The target was an excisionase from Comamonadaceae, a type of protein that helps remove integrated DNA from a chromosome. The site lay across its strands and their adjoining loops.

Target sequence: MKHHDPAAKHAAAPEVRITIEPEWVLASKYEELTGTTPNAVHQRRKEGVWLDGTHCAVIARRLYVNVKEADKWIRSQVSQRQRAY

Starting design, a 92-residue minibinder: SSPEEIVIEKLKELIPIVDDEDAETMEELLEKLEKMSKKGLSSYSDVRQYSAYFGIALMVIRDIEEELKAAGGGGAKAAKKKKKLKKKKKKN

Predicted starting complex, target first:
Amino acid sequence: MKHHDPAAKHAAAPEVRITIEPEWVLASKYEELTGTTPNAVHQRRKEGVWLDGTHCAVIARRLYVNVKEADKWIRSQVSQRQRAY
Amino acid sequence: SSPEEIVIEKLKELIPIVDDEDAETMEELLEKLEKMSKKGLSSYSDVRQYSAYFGIALMVIRDIEEELKAAGGGGAKAAKKKKKLKKKKKKN
């Protein structure tokens, strides 16, 4: 029930967001960058399409997303649909 | 010292001076890194999870150190005041 702790605090300065290219960000920051909600991330993790250690991780009840791996997965989903495997 | 041991030492150094939420994050990262480093990694899943914890630890350490630097030394002092008031959790 406490999945939605207010860990989704607003990021500090917008310029910090622009100049930082971290591999890992809080899911709330990922939503700010991409529009993908933390609930969507939780669901992908729960369904096993996003793997702990690769696309996401939970540390001390905080959900983190690897931005580069998430982007790679999204691109692969577009390609997979076109191949129809 | 290995890069992993350096990160572990940094986590130990920062945990007592950050707020409770960051300390909880750093403590869990520390636990996972130490456990996996000592027991070894025997599967691709273990290696990937370890790499993720290492990468998250680097990001968290960087974020905290930037916050301390941006506060001009006053931020760490303010964080300590908050922790002192919230010591119900412990600090040992």

All structures and binding effects described here were computed, not measured.

The binder initially engaged the site through helices 2 and 3. On helix 2, Glu21 and Asp22 formed salt bridges with target Arg62, while Glu28 and Leu29 lay against target Ile59. On helix 3, Tyr53 also met Ile59, Ala52 covered target Trp24 and Gly53, and Ile56 and Met59 rested on target Trp24 and Tyr64. Each round mutated the best binder so far, the parent, and was compared with it.

Round 1 changed threonine 25 to leucine and glutamine 49 to serine. Thr25 had grazed target Ile59, Ala60, Arg62 and Tyr64, and Gln49 had no stable partner. The pair was predicted to be neutral and was not kept. Leu25 packed against target Ile59 and Arg62, and Ser49 brushed Gly53, but binder Asp22 lost its salt bridge, possibly cancelling the added packing.

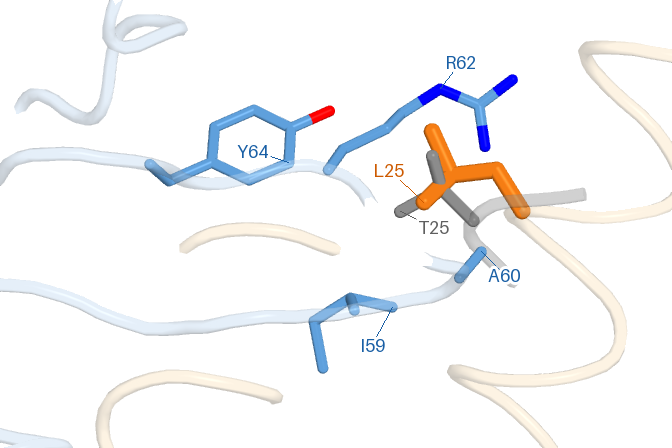
Threonine 25 to leucine, with the old side chain gray, the new one orange, and target Ile59, Ala60, Arg62 and Tyr64 blue. These views use one predicted model apiece and draw its polar contacts as dashes; the text follows the consensus of the predictions, so the two can differ.

Round 2 mutated aspartate 22 to glutamate and leucine 29 to alanine, at positions contacting target Arg62 and Ile59, respectively. Predicted binding was greatly reduced, and the variant could not be placed reliably. Alanine may have left the hydrophobic Ile59 poorly covered, although the two effects could not be separated.

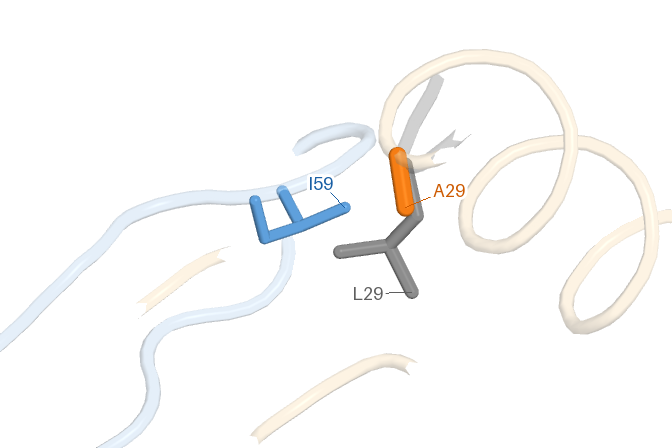
Leucine 29 to alanine beside target Ile59, with the variant overlaid on the parent's pose.

Round 3 combined glutamate 28 to aspartate, leucine 29 to methionine, alanine 52 to aspartate and isoleucine 56 to methionine. The original residues had together covered target Ile59, Trp24, Gly53 and Tyr64, with Glu28 also hydrogen bonding to the target backbone at Ala60. The variant ranked worse, and its pose was uncertain. A carboxylate pressed against Trp24 was one plausible cost.

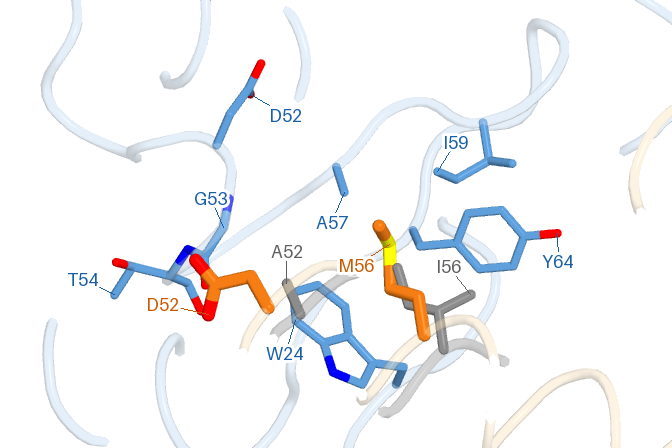
Isoleucine 56 to methionine and alanine 52 to aspartate, overlaid on the parent's pose near target Trp24, Gly53, Ile59 and Tyr64.

Round 4 changed isoleucine 56 to leucine, against target Trp24 and Tyr64, and glutamate 66 to glutamine, which had no lasting contact. The design came out far behind in the prediction, with no dependable pose. Since only position 56 had been at the interface, the aromatic patch may have preferred the β-branched shape of isoleucine.

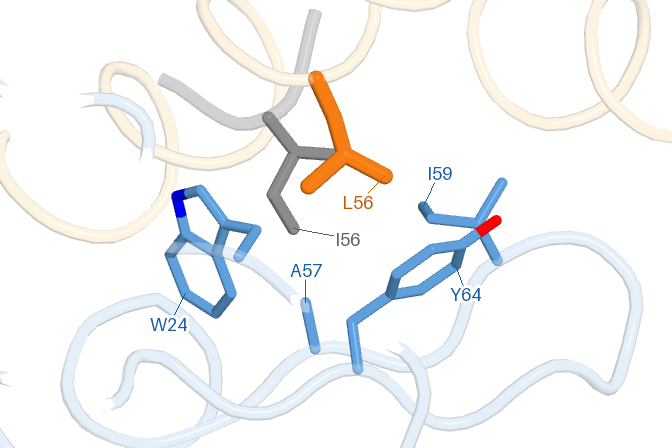
Isoleucine 56 to leucine among target Trp24, Ala57, Ile59 and Tyr64.

Round 5 introduced aspartate 22 to tyrosine, glutamate 28 to glutamine, leucine 29 to arginine and valine 60 to threonine. Asp22 had paired with target Arg62, Glu28 and Leu29 had flanked Ile59, and Val60 had grazed Tyr64. The variant was predicted to bind far worse. Its contacts were unresolved, but removing an acid and adding a positive charge near a basic target loop were likely liabilities.

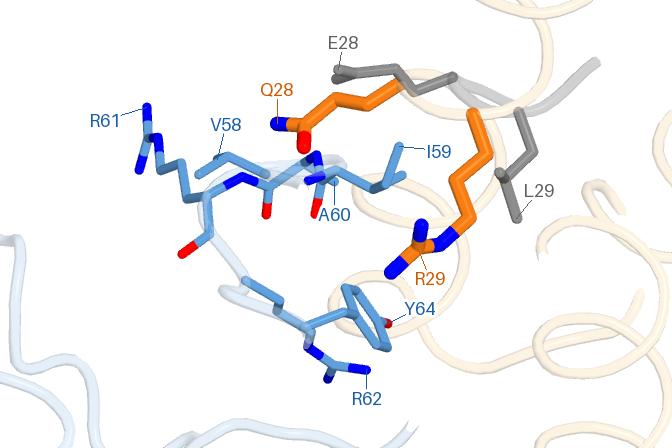
Glutamate 28 to glutamine and leucine 29 to arginine, overlaid on the parent's pose near target Ile59, Ala60, Arg61 and Arg62.

Round 6 changed methionine 59 to alanine and isoleucine 64 to alanine on helix 3. Met59 had rested on target Trp24 and Tyr64, whereas Ile64 had no stable partner. Predicted binding was improved, and this design became the parent. Ala59 only brushed Trp24, but binder Glu28, Lys32 and Arg48 gained packing against target Ala60, Ile59 and Thr54, respectively. Removing bulk may have let both helices settle closer, though neither mutation was tested alone.

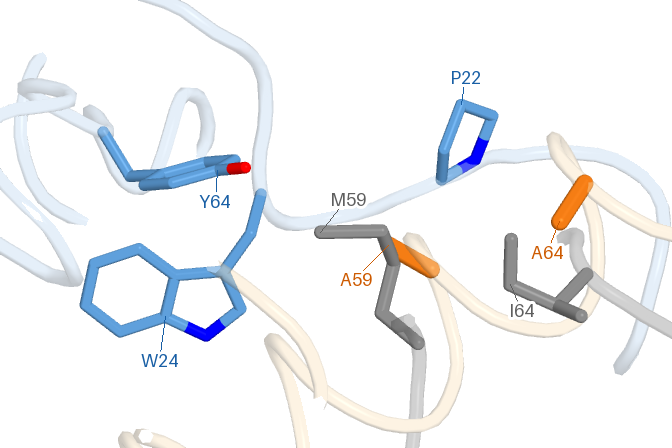
Methionine 59 to alanine and isoleucine 64 to alanine, with target Pro22, Trp24 and Tyr64.

Round 7 mutated threonine 25 to aspartate and leucine 85 to alanine. In the new parent, Thr25 lay against target Ile59 and Tyr64 and hydrogen bonded to Arg62, while Leu85 on helix 4 was outside the interface. The pair was predicted to be deleterious. Asp25 formed a salt bridge with target Arg62 and a hydrogen bond to Tyr64, but binder Lys32 and Arg48 lost their packing. Those losses, or an indirect effect of Ala85, may have outweighed the new bonds.

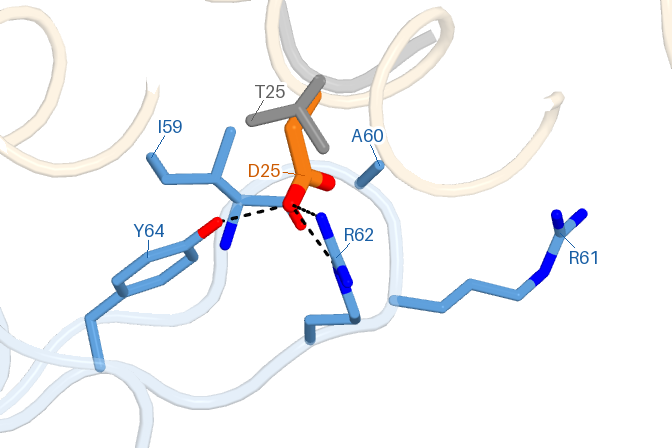
Threonine 25 to aspartate among target Ile59, Arg62 and Tyr64.

Round 8 changed alanine 52 to leucine, over target Trp24 and Gly53, and arginine 62 to proline, where the binder grazed target Pro22. The variant ranked far worse and had no reliable pose. Leucine may have overfilled a tight space, and proline probably disrupted helix 3.

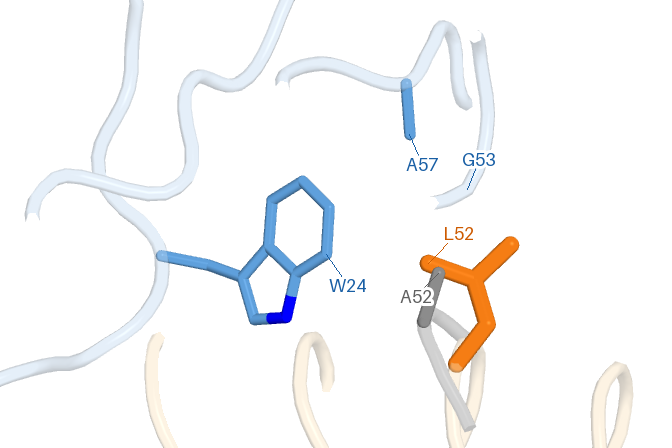
Alanine 52 to leucine beside target Trp24, Gly53 and Ala57.

Round 9 paired glutamate 28 to aspartate with alanine 52 to arginine. Glu28 had contacted target Ile59 and Ala60, and Ala52 had covered Trp24 and Gly53. Predicted binding was sharply reduced, leaving the placement uncertain. Crowding at position 52 was again plausible, as was the shorter reach of aspartate at 28.

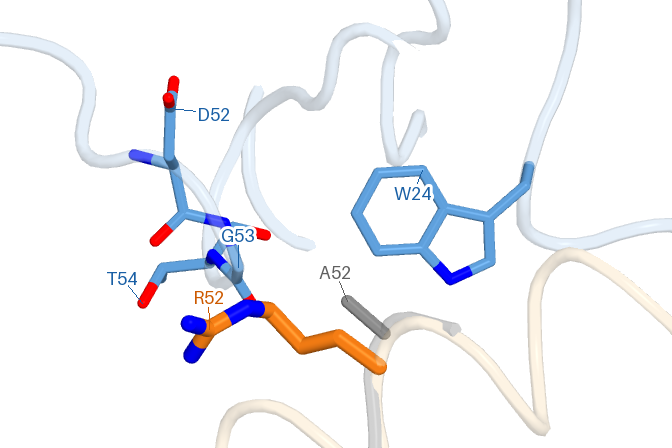
Alanine 52 to arginine, overlaid on the parent's pose near target Trp24, Asp52, Gly53 and Thr54.

Round 10 combined glutamate 21 to aspartate, alanine 52 to serine, isoleucine 56 to valine and alanine 59 to tyrosine. Glu21 had paired with target Arg62, and the others had surrounded Trp24, with Ile56 also reaching target Ile59 and Tyr64. The design came out behind in the prediction. Ser52 and Val56 preserved their contacts, and Tyr59 spread over target Pro22, Trp24, Val25 and Tyr64, but the shorter Asp21 lost the salt bridge. That loss, or renewed bulk at binder position 59, could have been responsible.

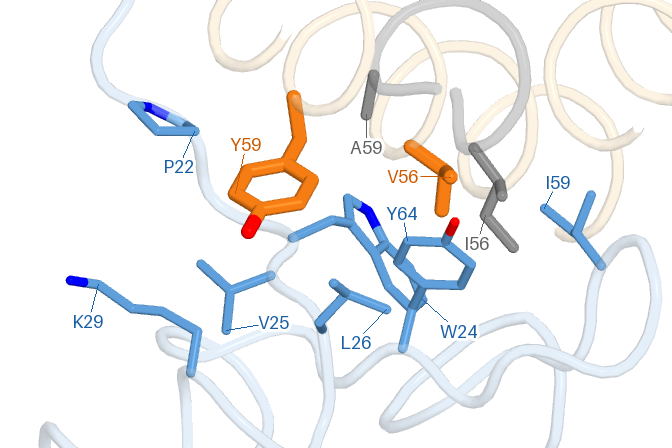
Isoleucine 56 to valine and alanine 59 to tyrosine, with target Pro22, Trp24, Val25, Ile59 and Tyr64.

Round 11 changed lysine 32 to methionine and valine 60 to leucine, which had packed against target Ile59 and Tyr64, respectively. The variant was predicted to bind worse. The pose shifted, Met32 lost steady contact, Leu60 only grazed Tyr64, and binder Glu21 exchanged its salt bridge with target Arg62 for a backbone hydrogen bond. The longer leucine may have displaced the helices.

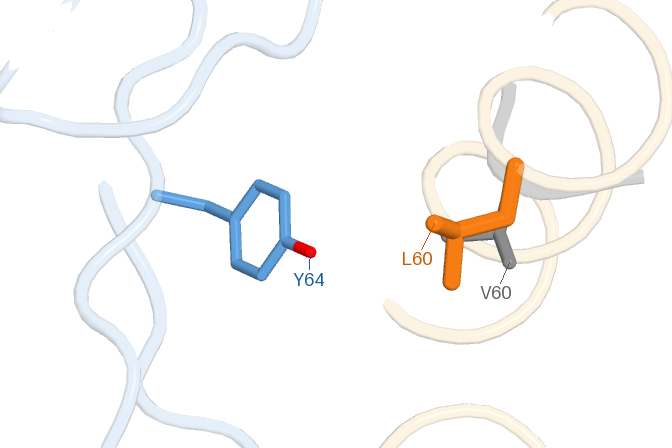
Valine 60 to leucine beside target Tyr64, with the parent overlaid on the new pose.

Round 12 introduced leucine 29 to glutamate, glutamine 49 to glutamate, glycine 55 to lysine and valine 60 to asparagine. Leu29 and Val60 had rested on target Ile59 and Tyr64, Gly55 had brushed Trp24, and Gln49 had no stable partner. The set was predicted to be strongly deleterious, and no trustworthy pose emerged. Making two hydrophobic contacts polar was a likely cause.

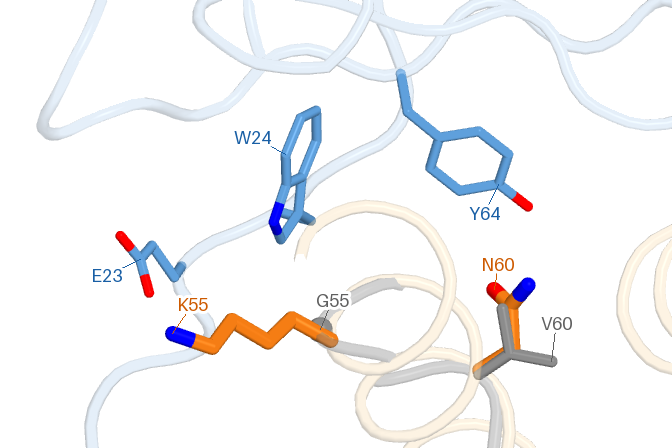
Glycine 55 to lysine and valine 60 to asparagine, overlaid on the parent's pose near target Glu23, Trp24 and Tyr64.

Round 13 mutated glutamate 28 to glutamine, arginine 48 to lysine, glycine 55 to arginine and arginine 62 to threonine. Glu28 had contacted target Ile59 and Ala60, and Arg48 had hydrogen bonded to the target's Asp52 backbone while lying along Gly53 and Thr54. The other two had grazed target Trp24 and Pro22. The variant ranked far worse. Gln28 held on to Ala60, but both it and binder Lys32 left Ile59, and Lys48 bonded only to Thr54. Arg55 and Thr62 made little or no contact. Thinner coverage of Ile59 and the lost backbone bond may both have contributed.

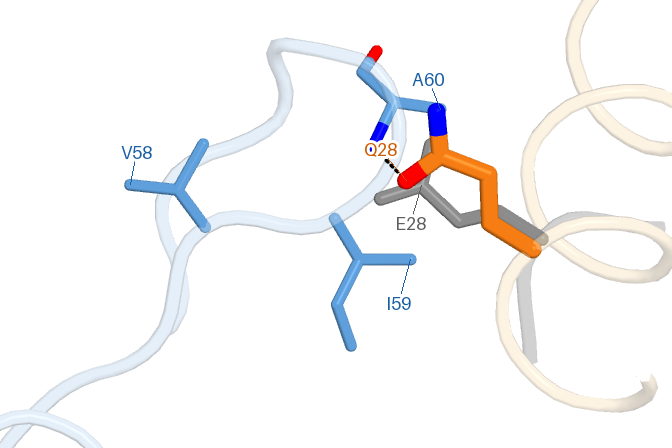
Glutamate 28 to glutamine beside target Val58, Ile59 and Ala60.

Round 14 changed glutamate 28 to phenylalanine, against target Ile59 and Ala60, and arginine 62 to leucine, at the fringe near target Pro22. Predicted binding was much reduced. No reliable contacts were available to explain this, although the ring may have been too large for the space beside Ala60.

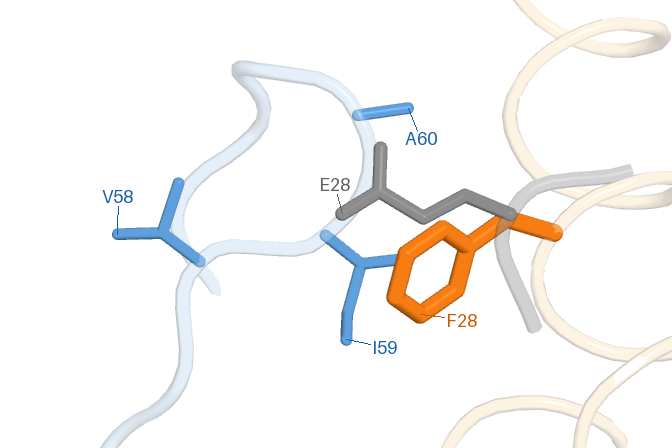
Glutamate 28 to phenylalanine beside target Val58, Ile59 and Ala60.

Round 15 combined threonine 25 to aspartate, glutamate 28 to valine, glutamine 49 to methionine and arginine 62 to glutamine. Thr25 had contacted target Ile59, Arg62 and Tyr64, and Glu28 had met Ile59 and Ala60. Gln49 had no stable partner, and binder Arg62 had grazed target Pro22. The design came out far ahead in the prediction and became the parent.

Asp25 formed a salt bridge with target Arg62 and a hydrogen bond to Tyr64, Val28 packed against Ile59 and Ala60 without the former backbone bond, and Met49 reached target Asp52. Gln62 made no steady contact. Binder Glu21 gained a backbone hydrogen bond to target Arg62, while Lys32 left Ile59 and Arg48 left Thr54. Compact, nonpolar valine plausibly suited its hydrophobic neighbours. Because Asp25 had made the same bonds in the unfavorable round 7, the gain probably depended on the accompanying mutations, and none could be credited alone.

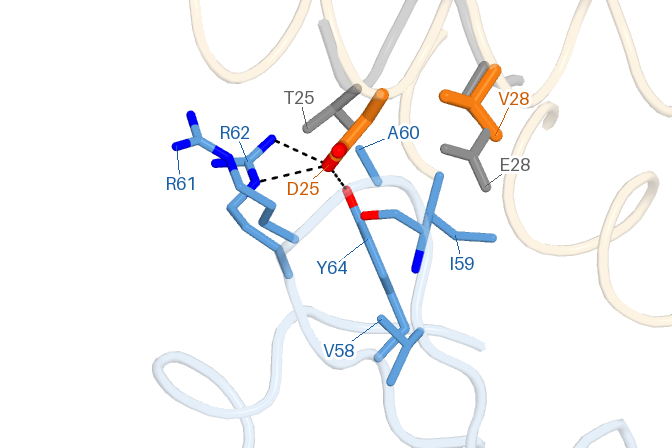
Threonine 25 to aspartate and glutamate 28 to valine, with target Ile59, Ala60, Arg62 and Tyr64.

Round 16 changed glutamate 21 to phenylalanine and valine 28 to alanine. Glu21 had bonded to target Arg62, and Val28 had covered Ile59 and Ala60. The variant ranked worse. Phe21 kept only the backbone hydrogen bond, Ala28 no longer reached Ile59, and binder Glu24 lost a salt bridge with target Arg61. Reduced charge pairing and packing probably shared the cost.

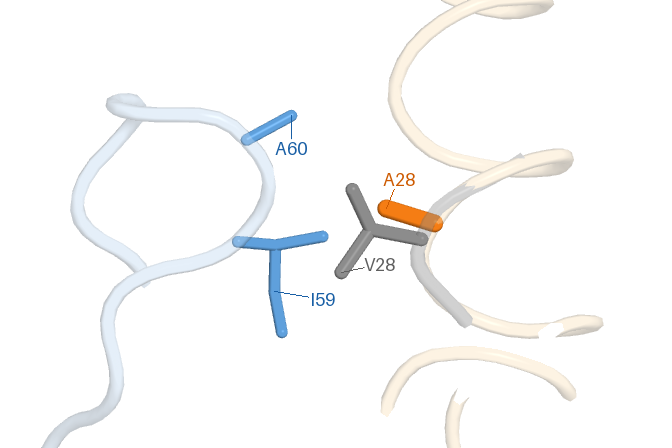
Valine 28 to alanine beside target Ile59 and Ala60.

Round 17 mutated glutamate 9 to alanine on helix 1 and aspartate 20 to glutamate on helix 2, neither in steady contact with the target. Predicted binding was essentially unchanged, and the parent was retained. The new residues also stayed off the interface, which likely explained the result.

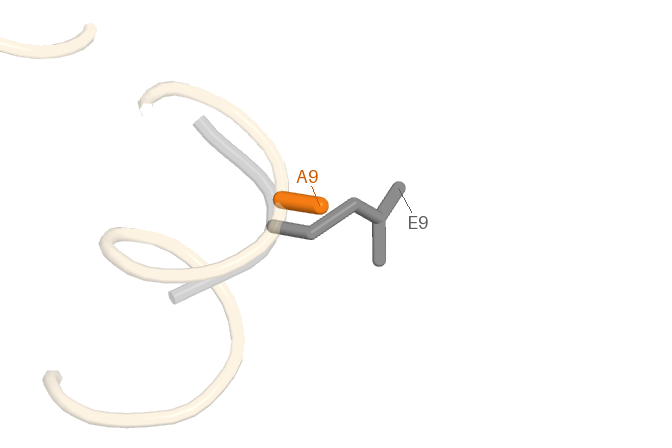
Glutamate 9 to alanine, with no target residue near enough to be drawn.

The best design came from round 15 and ranked far better than the start, with a confidently predicted interface. It carried Ala59 and Ala64 from round 6, together with Asp25, Val28, Met49 and Gln62.

Final sequence: SSPEEIVIEKLKELIPIVDDEDAEDMEVLLEKLEKMSKKGLSSYSDVRMYSAYFGIALAVIQDAEEELKAAGGGGAKAAKKKKKLKKKKKKN

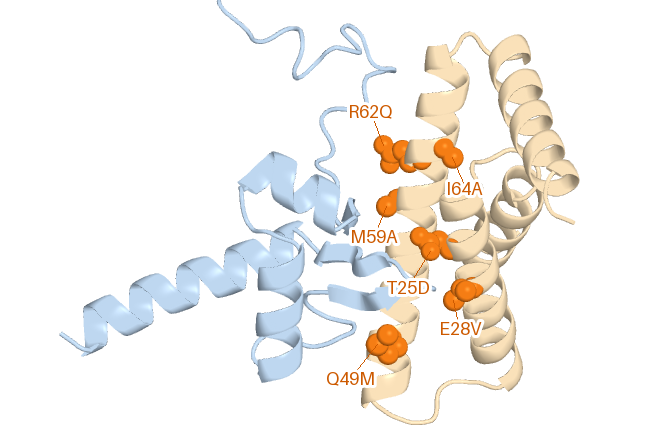
The final complex, with the target pale blue, the binder pale orange and side chains that differ from the start as orange spheres.

Overall, the predictions favored a binder whose helix 2 offered acids to the target's basic residues: Glu21, Asp22 and Asp25 around target Arg62, and Glu24 beside Arg61. Next to these, they favored hydrophobic cover for target Ile59 from binder Val28, Leu29 and Tyr53. On helix 3, the preferred surface over target Trp24 and Tyr64 was compact, with alanine at 52 and 59 and β-branched Ile56 and Val60, while Arg48 and Met49 held the target loop at Asp52.

Designs ranked worse when they shortened or removed the acid at binder position 21, put aspartate, glutamine, phenylalanine or alanine at 28, added bulk or charge at 52, or replaced Leu29, Ile56 or Val60, even conservatively. These preferences were inferred from combined mutations, but they pointed toward close fit and matched charge rather than larger side chains.